# A minibinder for a YdhG-like domain-containing protein

The target, a YdhG-like domain-containing protein: MNNEIHNYIQKQKSPQKDICRRLRRLIFKTIPGVKEEMKWGVPVFAGGKFYIGALKKQVNLGFSVKGLAKKEAALFEGGGKLMRHIKIGTLKDIDEKRIVKLLKMVNKKSKCEKNCF

The starting binder, 79 residues long: MASFREFFEEYRRTGRLDKATLRRVAEELGEEADDETLDAILEYLRDNNVEKYFDMSDEDMRQMFLIVFDMGEDLVENR

In silico complex, binder last:
């Protein structure tokens, strides 16, 4: 377990703490052996394909949309050309089946291995 | 690419995070951020000990700024 990421999650208030734990576990279940690291105050996964950002009112699960088709990028929130997210406000908002599909799609199709830009 | 290096080198030298340089970083990355969003990002960066990341590669720096700009509007709403 990455100690910095563990500490980041432990600092969060509920429900963000529990949401972060659930999302982190889901990422590892979906992509066994995924690289994780702390970058700019948030956990980052798969060289920048994903991030978990805990905010006061929500948790953002971030996705690199570099190289995705317009229809695929439109599945995500945010206006970015290279990075977007989905917002998760409560544990009940976690749709694991949908998140697994998005994780798999981005992991396979995004051109953000080490060059997310 | 040079602008985010400039941003960090200025911080290392002076202890200040320059908003005009951050705006240029956003422009170079193809991101749009108004002044409120830039101010929220500056506050976030100060709170998260940017010094830990001075030696990262240019690719990692671009990735990190893209993450920060992606969060940016939500940082305003969550202030």
């Amino acid at each position: 377990m990455n100690n910095e990421i563990h500490n980041y999650i432990q600092k969060q208030k509920s429900p963000q703490k529990d949401i972060c734990r659930r999302l982190r576990r889901l990422i590892f279940k979906t992509i066994p052996g995924v690289k994780e690291e702390m970058k700019w105050g948030v956990p980052v996964f798969a060289g920048g394909k994903f991030y978990i950002g805990a905010l006061k009112k929500q948790v953002n699960l971030g996705f690199s949309v570099k190289g995705l088709a317009k229809k695929e990028a439109a599945l995500f929130e945010g206006g970015g050309k290279l990075m977007r997210h989905i917002k998760i406000g409560t544990l009940k908002d976690i749709d694991e089946k949908r998140i697994v599909k998005l994780l798999k799609m981005v992991n396979k199709k995004s051109k953000c291995e080490k060059n997310c830009f | 690419m040079a602008s985010f290096r400039e941003f960090f080198e200025e911080y290392r030298r002076t202890g200040r995070l320059d908003k005009a340089t951050l705006r240029r970083v956003a422009e170079e990355l193809g991101e749009e951020a108004d002044d409120e969003t830039l101010d929220a990002i500056l506050e976030y960066l100060r709170d998260n000990n940017v010094e830990k990341y001075f030696d990262m590669s240019d690719e990692d720096m671009r990735q990190m700024f893209l993450i920060v700009f992606d969060m940016g509007e939500d940082l305003v709403e969550n202030r």

The site spans several target strands and their loops. The binder's Tyr53, Met56 and Met64 gather around target Trp40, while binder Asp60 pairs with target Lys39. Further along helix 4, the binder's Asp70 meets target Tyr51 and His85, and helix 5 reaches target Leu55, Lys56 and Lys87.

Nothing here is measured; every structure and outcome is a prediction.

## Glutamine 63 to leucine

Changing glutamine 63 to leucine is probably neutral for predicted binding. In helix 4, the glutamine hydrogen bonds to the backbone of target Gly47 and rests against Gly48 and Phe117. Leucine gives up the bond but retains the packing, which may compensate. The starting design remains the running best.

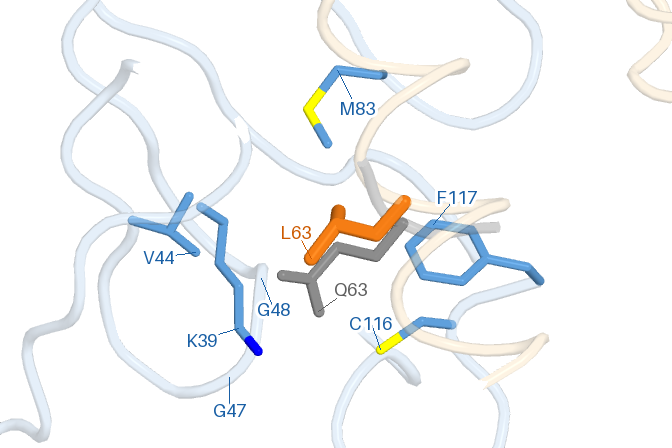
Glutamine 63 to leucine near target Gly47, Gly48 and Phe117, with the old side chain gray, the new one orange and target residues blue. The close-ups each come from a single predicted structure, whose polar contacts are dashed; the text counts only contacts that most of the models share.

## Glutamate 59 to glutamine and aspartate 70 to alanine

With glutamate 59 to glutamine and aspartate 70 to alanine, both in helix 4, predicted affinity worsens greatly. Gln59 replaces packing against target Lys114 and Asn115 with hydrogen bonds. Asp70 hydrogen bonds to target Tyr51 and His85 and lies against Met83 and Arg84, whereas alanine hardly reaches this patch. That loss is the likelier cause, though the variant does not separate the substitutions. Neither is kept.

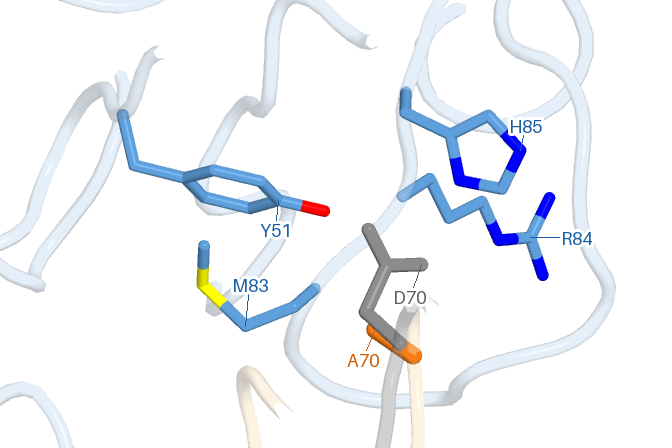
Aspartate 70 to alanine, with target Tyr51, Met83, Arg84 and His85.

## Asparagine 49 to valine

Against the running best, asparagine 49 to valine is predicted to give a far better binder. The asparagine, in helix 3, has no consistent target contact, but valine settles against target Trp40, and binder Gln63 gains a hydrogen bond to the same tryptophan. A small hydrophobic side chain plausibly suits the indole ring well enough to outweigh losses elsewhere, including the salt bridge from binder Lys52 to target Glu4. This variant becomes the running best.

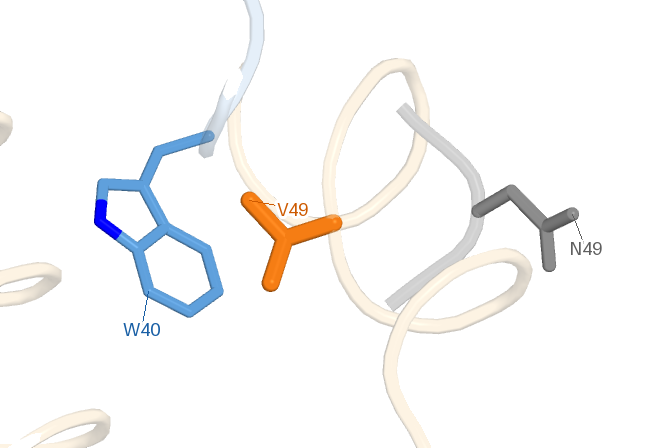
Asparagine 49 to valine beside target Trp40, with the old binder laid onto the new pose.

## Asparagine 48 to serine and methionine 64 to glycine

Together, asparagine 48 to serine and methionine 64 to glycine seem to hurt modelled binding severely. Ser48, in helix 3, loses the asparagine's contact with target Gly41, and Gly64 gives up nearly all the methionine's packing against target Trp40. Binder Phe8, Leu45 and Phe65 now touch that ring, apparently without making up the loss. Glycine may also loosen helix 4, but either substitution could contribute. Both are dropped.

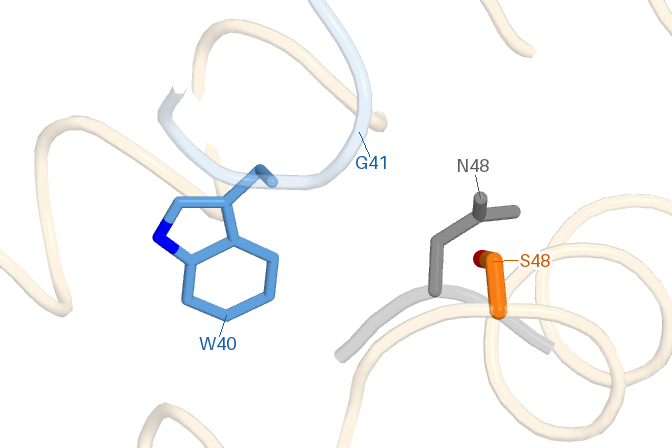
Asparagine 48 to serine, with target Trp40 and Gly41.

## Aspartate 70 to glutamine

Aspartate 70 to glutamine brings a steep decline in computed affinity from the running best. Glutamine still hydrogen bonds to target Tyr51 and His85, and adds a bond to the Arg84 backbone. It is longer and uncharged, however, and binder Met56 and Gln63 lose, respectively, their packing and hydrogen bond with target Trp40. Charge or reach may matter more than an extra bond. Asp70 stays.

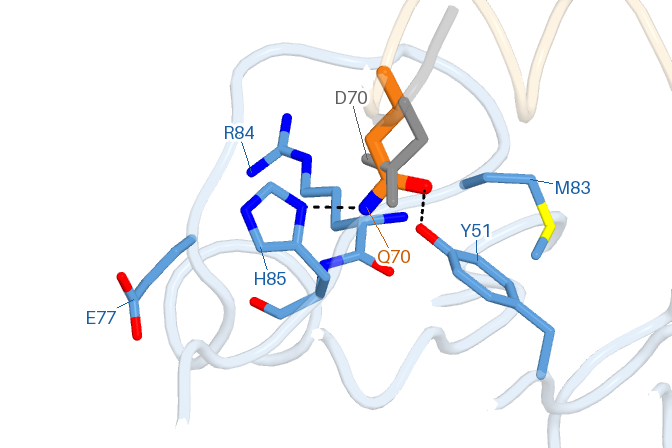
Aspartate 70 to glutamine among target Tyr51, Arg84 and His85.

## Glutamate 31 to glutamine and glutamine 63 to arginine

Combining glutamate 31 to glutamine with glutamine 63 to arginine is expected to make a far worse binder. Loop position 31 only grazes the target near Gly80 in either form. Arg63 keeps the bond to target Gly47 and lies against Cys116 and Phe117, but loses the bond to Trp40. A bulky cation may be ill suited to this lysine-rich target, although its effect is not isolated. The pair is discarded.

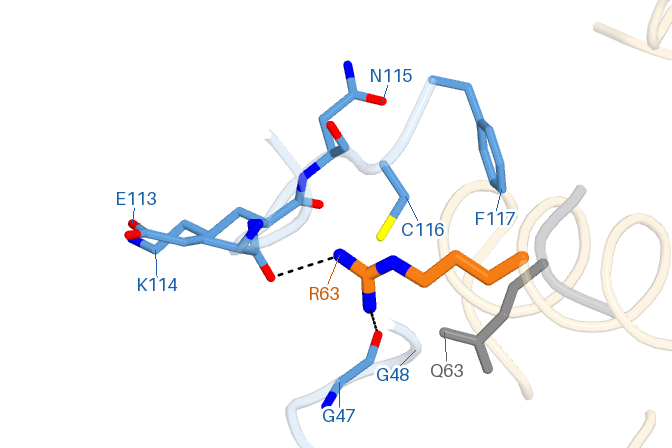
Glutamine 63 to arginine near target Gly47, Cys116 and Phe117.

## Leucine 75 to alanine

After leucine 75 to alanine, predicted affinity for the target worsens. Both side chains, in helix 5, merely brush target Leu55, so direct contact does not explain the result. Neighbouring contacts shift, with binder Asp74 leaving target Leu55, which suggests that the leucine helps position the helix. Leu75 is retained.

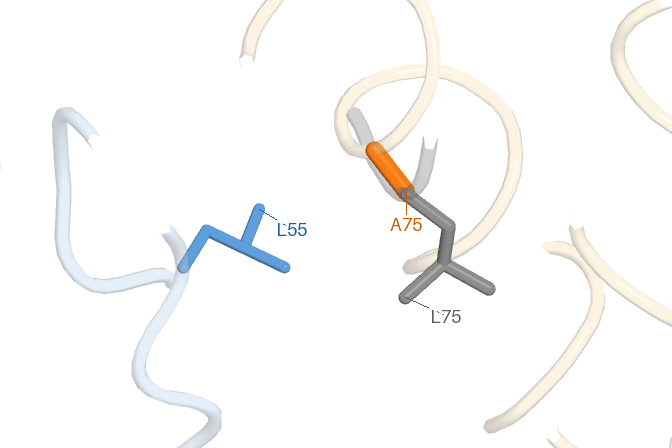
Leucine 75 to alanine beside target Leu55.

## Leucine 66 to arginine and aspartate 70 to leucine

Against the running best, leucine 66 to arginine with aspartate 70 to leucine is predicted to leave a much poorer binder. Leu66, in helix 4, had rested against target Leu82 and Phe117, and Asp70 had bonded to target Tyr51 and His85. The variant cannot be placed reliably on the target, so its contacts are unknown. A charge facing hydrophobic residues and a hydrocarbon facing polar groups could each be responsible. Neither is carried forward.

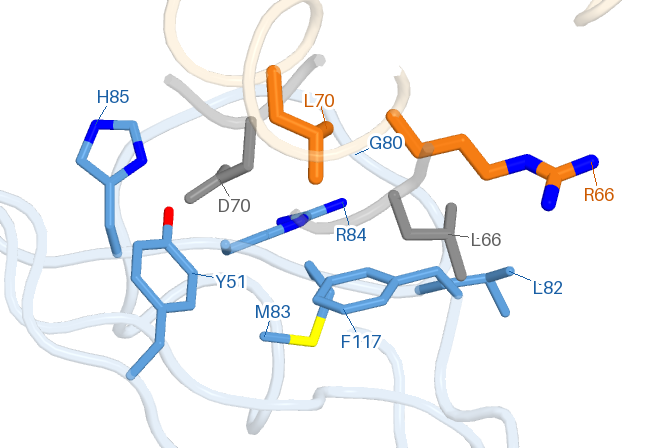
Leucine 66 to arginine and aspartate 70 to leucine, with target Tyr51, Leu82, His85 and Phe117.

## Aspartate 70 to asparagine

Aspartate 70 to asparagine seems to hurt predicted binding badly. Asparagine has nearly the same shape, preserves the hydrogen bonds to target Tyr51 and His85, and adds one to the Met83 backbone. The missing negative charge is therefore the likely cause, perhaps because target Arg84 and Lys87 make this region positive. The running best stands.

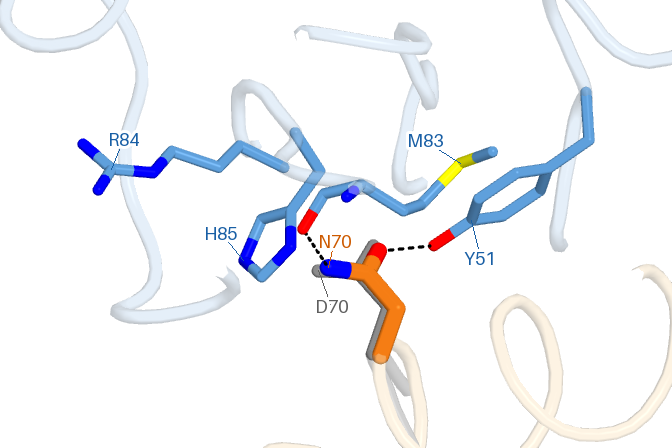
Aspartate 70 to asparagine, with target Tyr51, Met83, Arg84 and His85.

## Leucine 66 to serine and asparagine 78 to glutamate

Leucine 66 to serine with asparagine 78 to glutamate yields an improvement in computed affinity over the running best. Ser66 only skims target Leu82 and Met83, but binder Arg62 and Ile67 now pack against them, respectively. In helix 5, Glu78 keeps the asparagine's contacts with target Leu55 and Lys56, while binder Glu77 gains a salt bridge to target Lys57. Added negative charge near these lysines may help, as may the room left by serine. Both substitutions enter the running best.

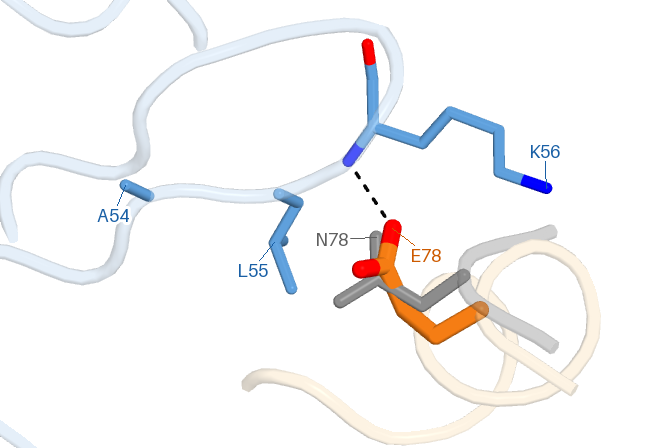
Asparagine 78 to glutamate beside target Ala54, Leu55 and Lys56.

## Aspartate 70 to leucine

On its own, aspartate 70 to leucine is expected to make a far worse binder. Leucine cannot supply the aspartate's hydrogen bonds to target Tyr51 and His85, and no dependable arrangement of the complex emerges. The substitution is thus damaging even without Arg66, and is set aside.

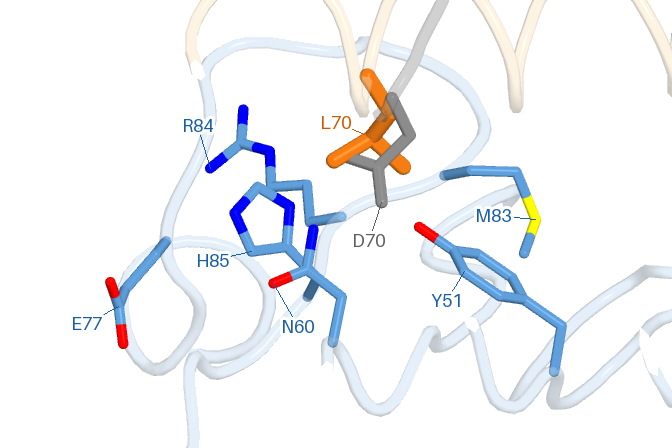
Aspartate 70 to leucine near target Tyr51, Met83 and His85.

## Aspartate 60 to glutamate

With aspartate 60 to glutamate, predicted affinity is maintained. Either acid at this helix 4 position forms the salt bridge to target Lys39 and touches Trp40. The flexible lysine presumably accommodates the extra methylene. The running best keeps Asp60.

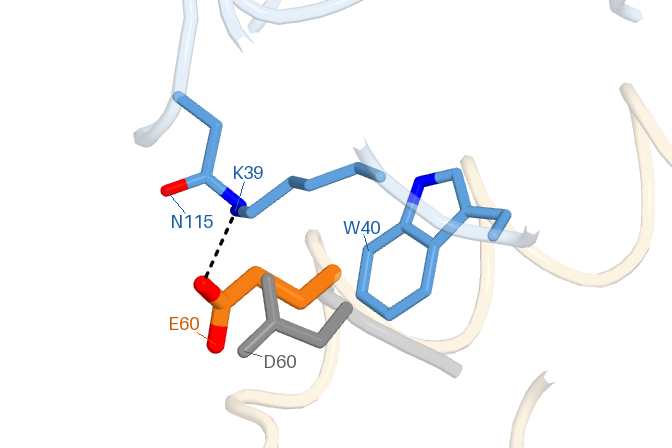
Aspartate 60 to glutamate, with target Lys39, Trp40 and Asn115.

## Glutamate 59 to glutamine and methionine 64 to isoleucine

Against the running best, glutamate 59 to glutamine with methionine 64 to isoleucine is predicted to leave a poorer binder. Residue 59 loses its charge and moves from target Lys114 to Asn115. Ile64 still meets target Trp40, though a branched side chain may fit the ring less well than pliable methionine. Binder Arg62 and Met71 also lose touch with target Leu82 and Val42, respectively. The cost cannot be assigned to either substitution, and both are dropped.

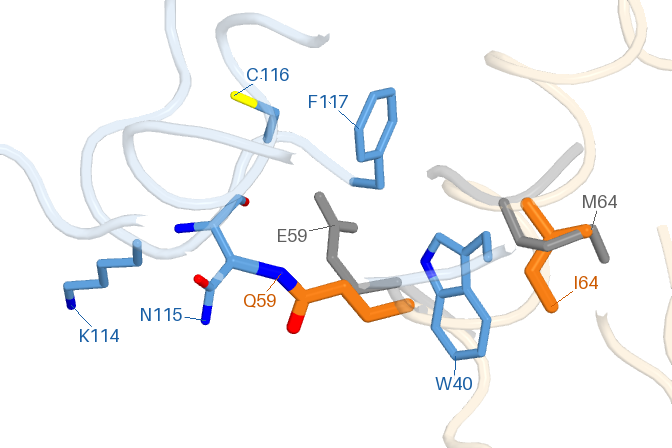
Glutamate 59 to glutamine and methionine 64 to isoleucine, with target Trp40, Lys114 and Asn115.

## Glutamate 31 to phenylalanine and glutamine 63 to leucine

Glutamate 31 to phenylalanine with glutamine 63 to leucine seems not to matter for modelled binding. Phe31 lies against target Gly80 as the glutamate does. Leu63 trades hydrogen bonds to target Trp40 and Gly47 for packing against Trp40 and Phe117, apparently an even exchange, in keeping with the earlier leucine variant here. The running best is unchanged.

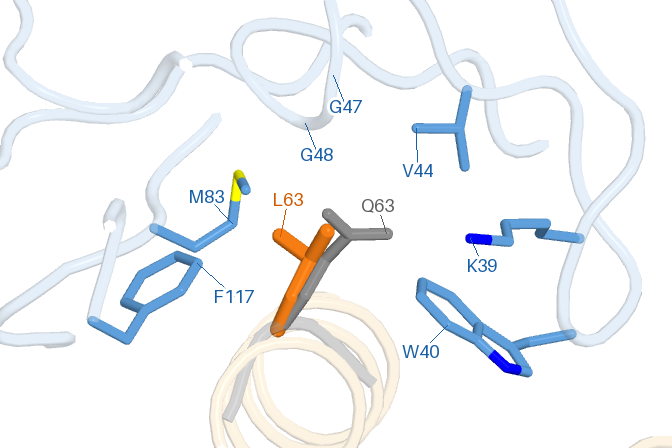
Glutamine 63 to leucine among target Trp40, Gly47, Gly48 and Phe117.

## Aspartate 70 to glutamate

Aspartate 70 to glutamate produces a large decline in computed affinity from the running best. The charge and the hydrogen bonds to target Tyr51 and His85 survive, and a bond to the His85 backbone appears, but binder Glu77 loses its salt bridge to target Lys57. Charge alone appears insufficient, perhaps because a longer side chain alters how the binder sits. Glutamate is not adopted.

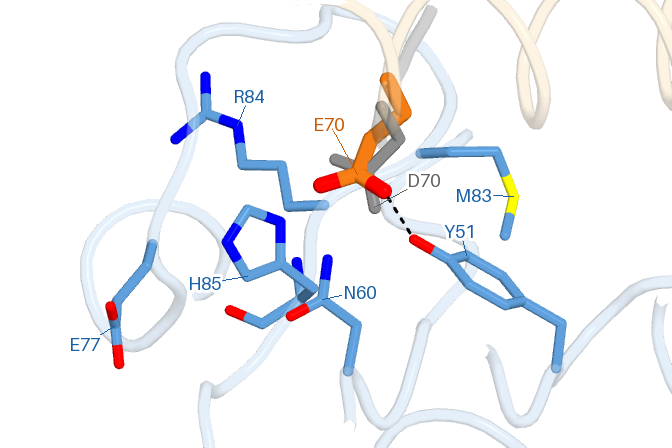
Aspartate 70 to glutamate near target Tyr51, Arg84 and His85.

## Aspartate 70 to proline

Aspartate 70 to proline is expected to give a far worse binder. Proline loses the hydrogen bonds to target Tyr51 and His85 and scarcely reaches the histidine, while binder Met71 comes away from target Val42 and Tyr51. Lacking a backbone amide hydrogen, proline may also distort helix 4. Aspartate is retained.

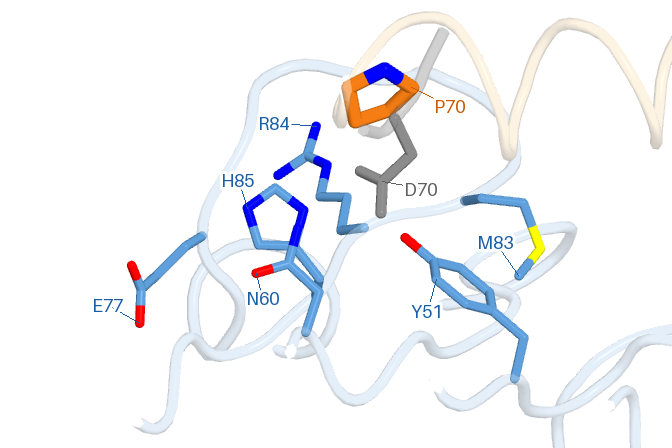
Aspartate 70 to proline, with target Tyr51, Met83 and His85.

## What the target asks of a binder

The best design overall carries asparagine 49 to valine, leucine 66 to serine and asparagine 78 to glutamate, and is predicted to bind far better than the start, with a confidently modelled interface.

Its sequence: MASFREFFEEYRRTGRLDKATLRRVAEELGEEADDETLDAILEYLRDNVVEKYFDMSDEDMRQMFSIVFDMGEDLVEER

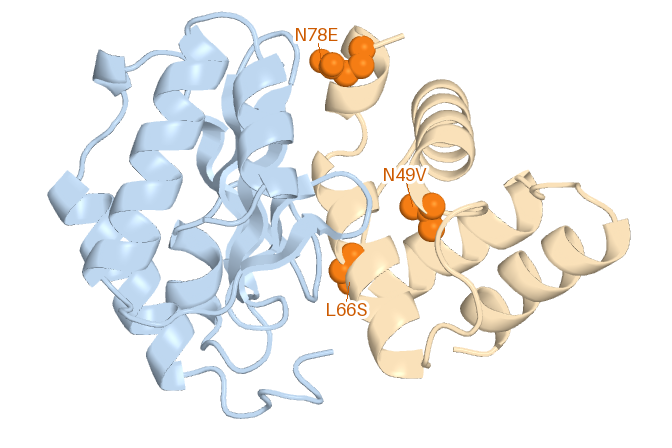
The whole final complex, with the target pale blue, the binder pale orange and the side chains that differ from the start as orange spheres.

The predictions favor, above all, aspartate at binder position 70, facing target Tyr51 and His85. Both its charge and its short reach appear necessary, since asparagine, glutamine and glutamate keep the hydrogen bonds yet fare far worse.

Around target Trp40, they favor hydrophobic cover from binder Tyr53, Met56 and Met64, with either acid at position 60 for target Lys39. Valine at 49 brings the largest predicted gain, although its contact with the tryptophan is not evident in the final complex. Position 63 accepts glutamine or leucine. Near target Lys56, Lys57 and Lys87, the predictions favor an acidic helix 5 bearing Asp74, Glu77 and Glu78, the last supported only together with Ser66.

They argue against replacing binder Asp70 or trimming Leu75 to alanine. Arginine at 63 and glycine or isoleucine at 64 also look best avoided, though that evidence comes only from paired substitutions.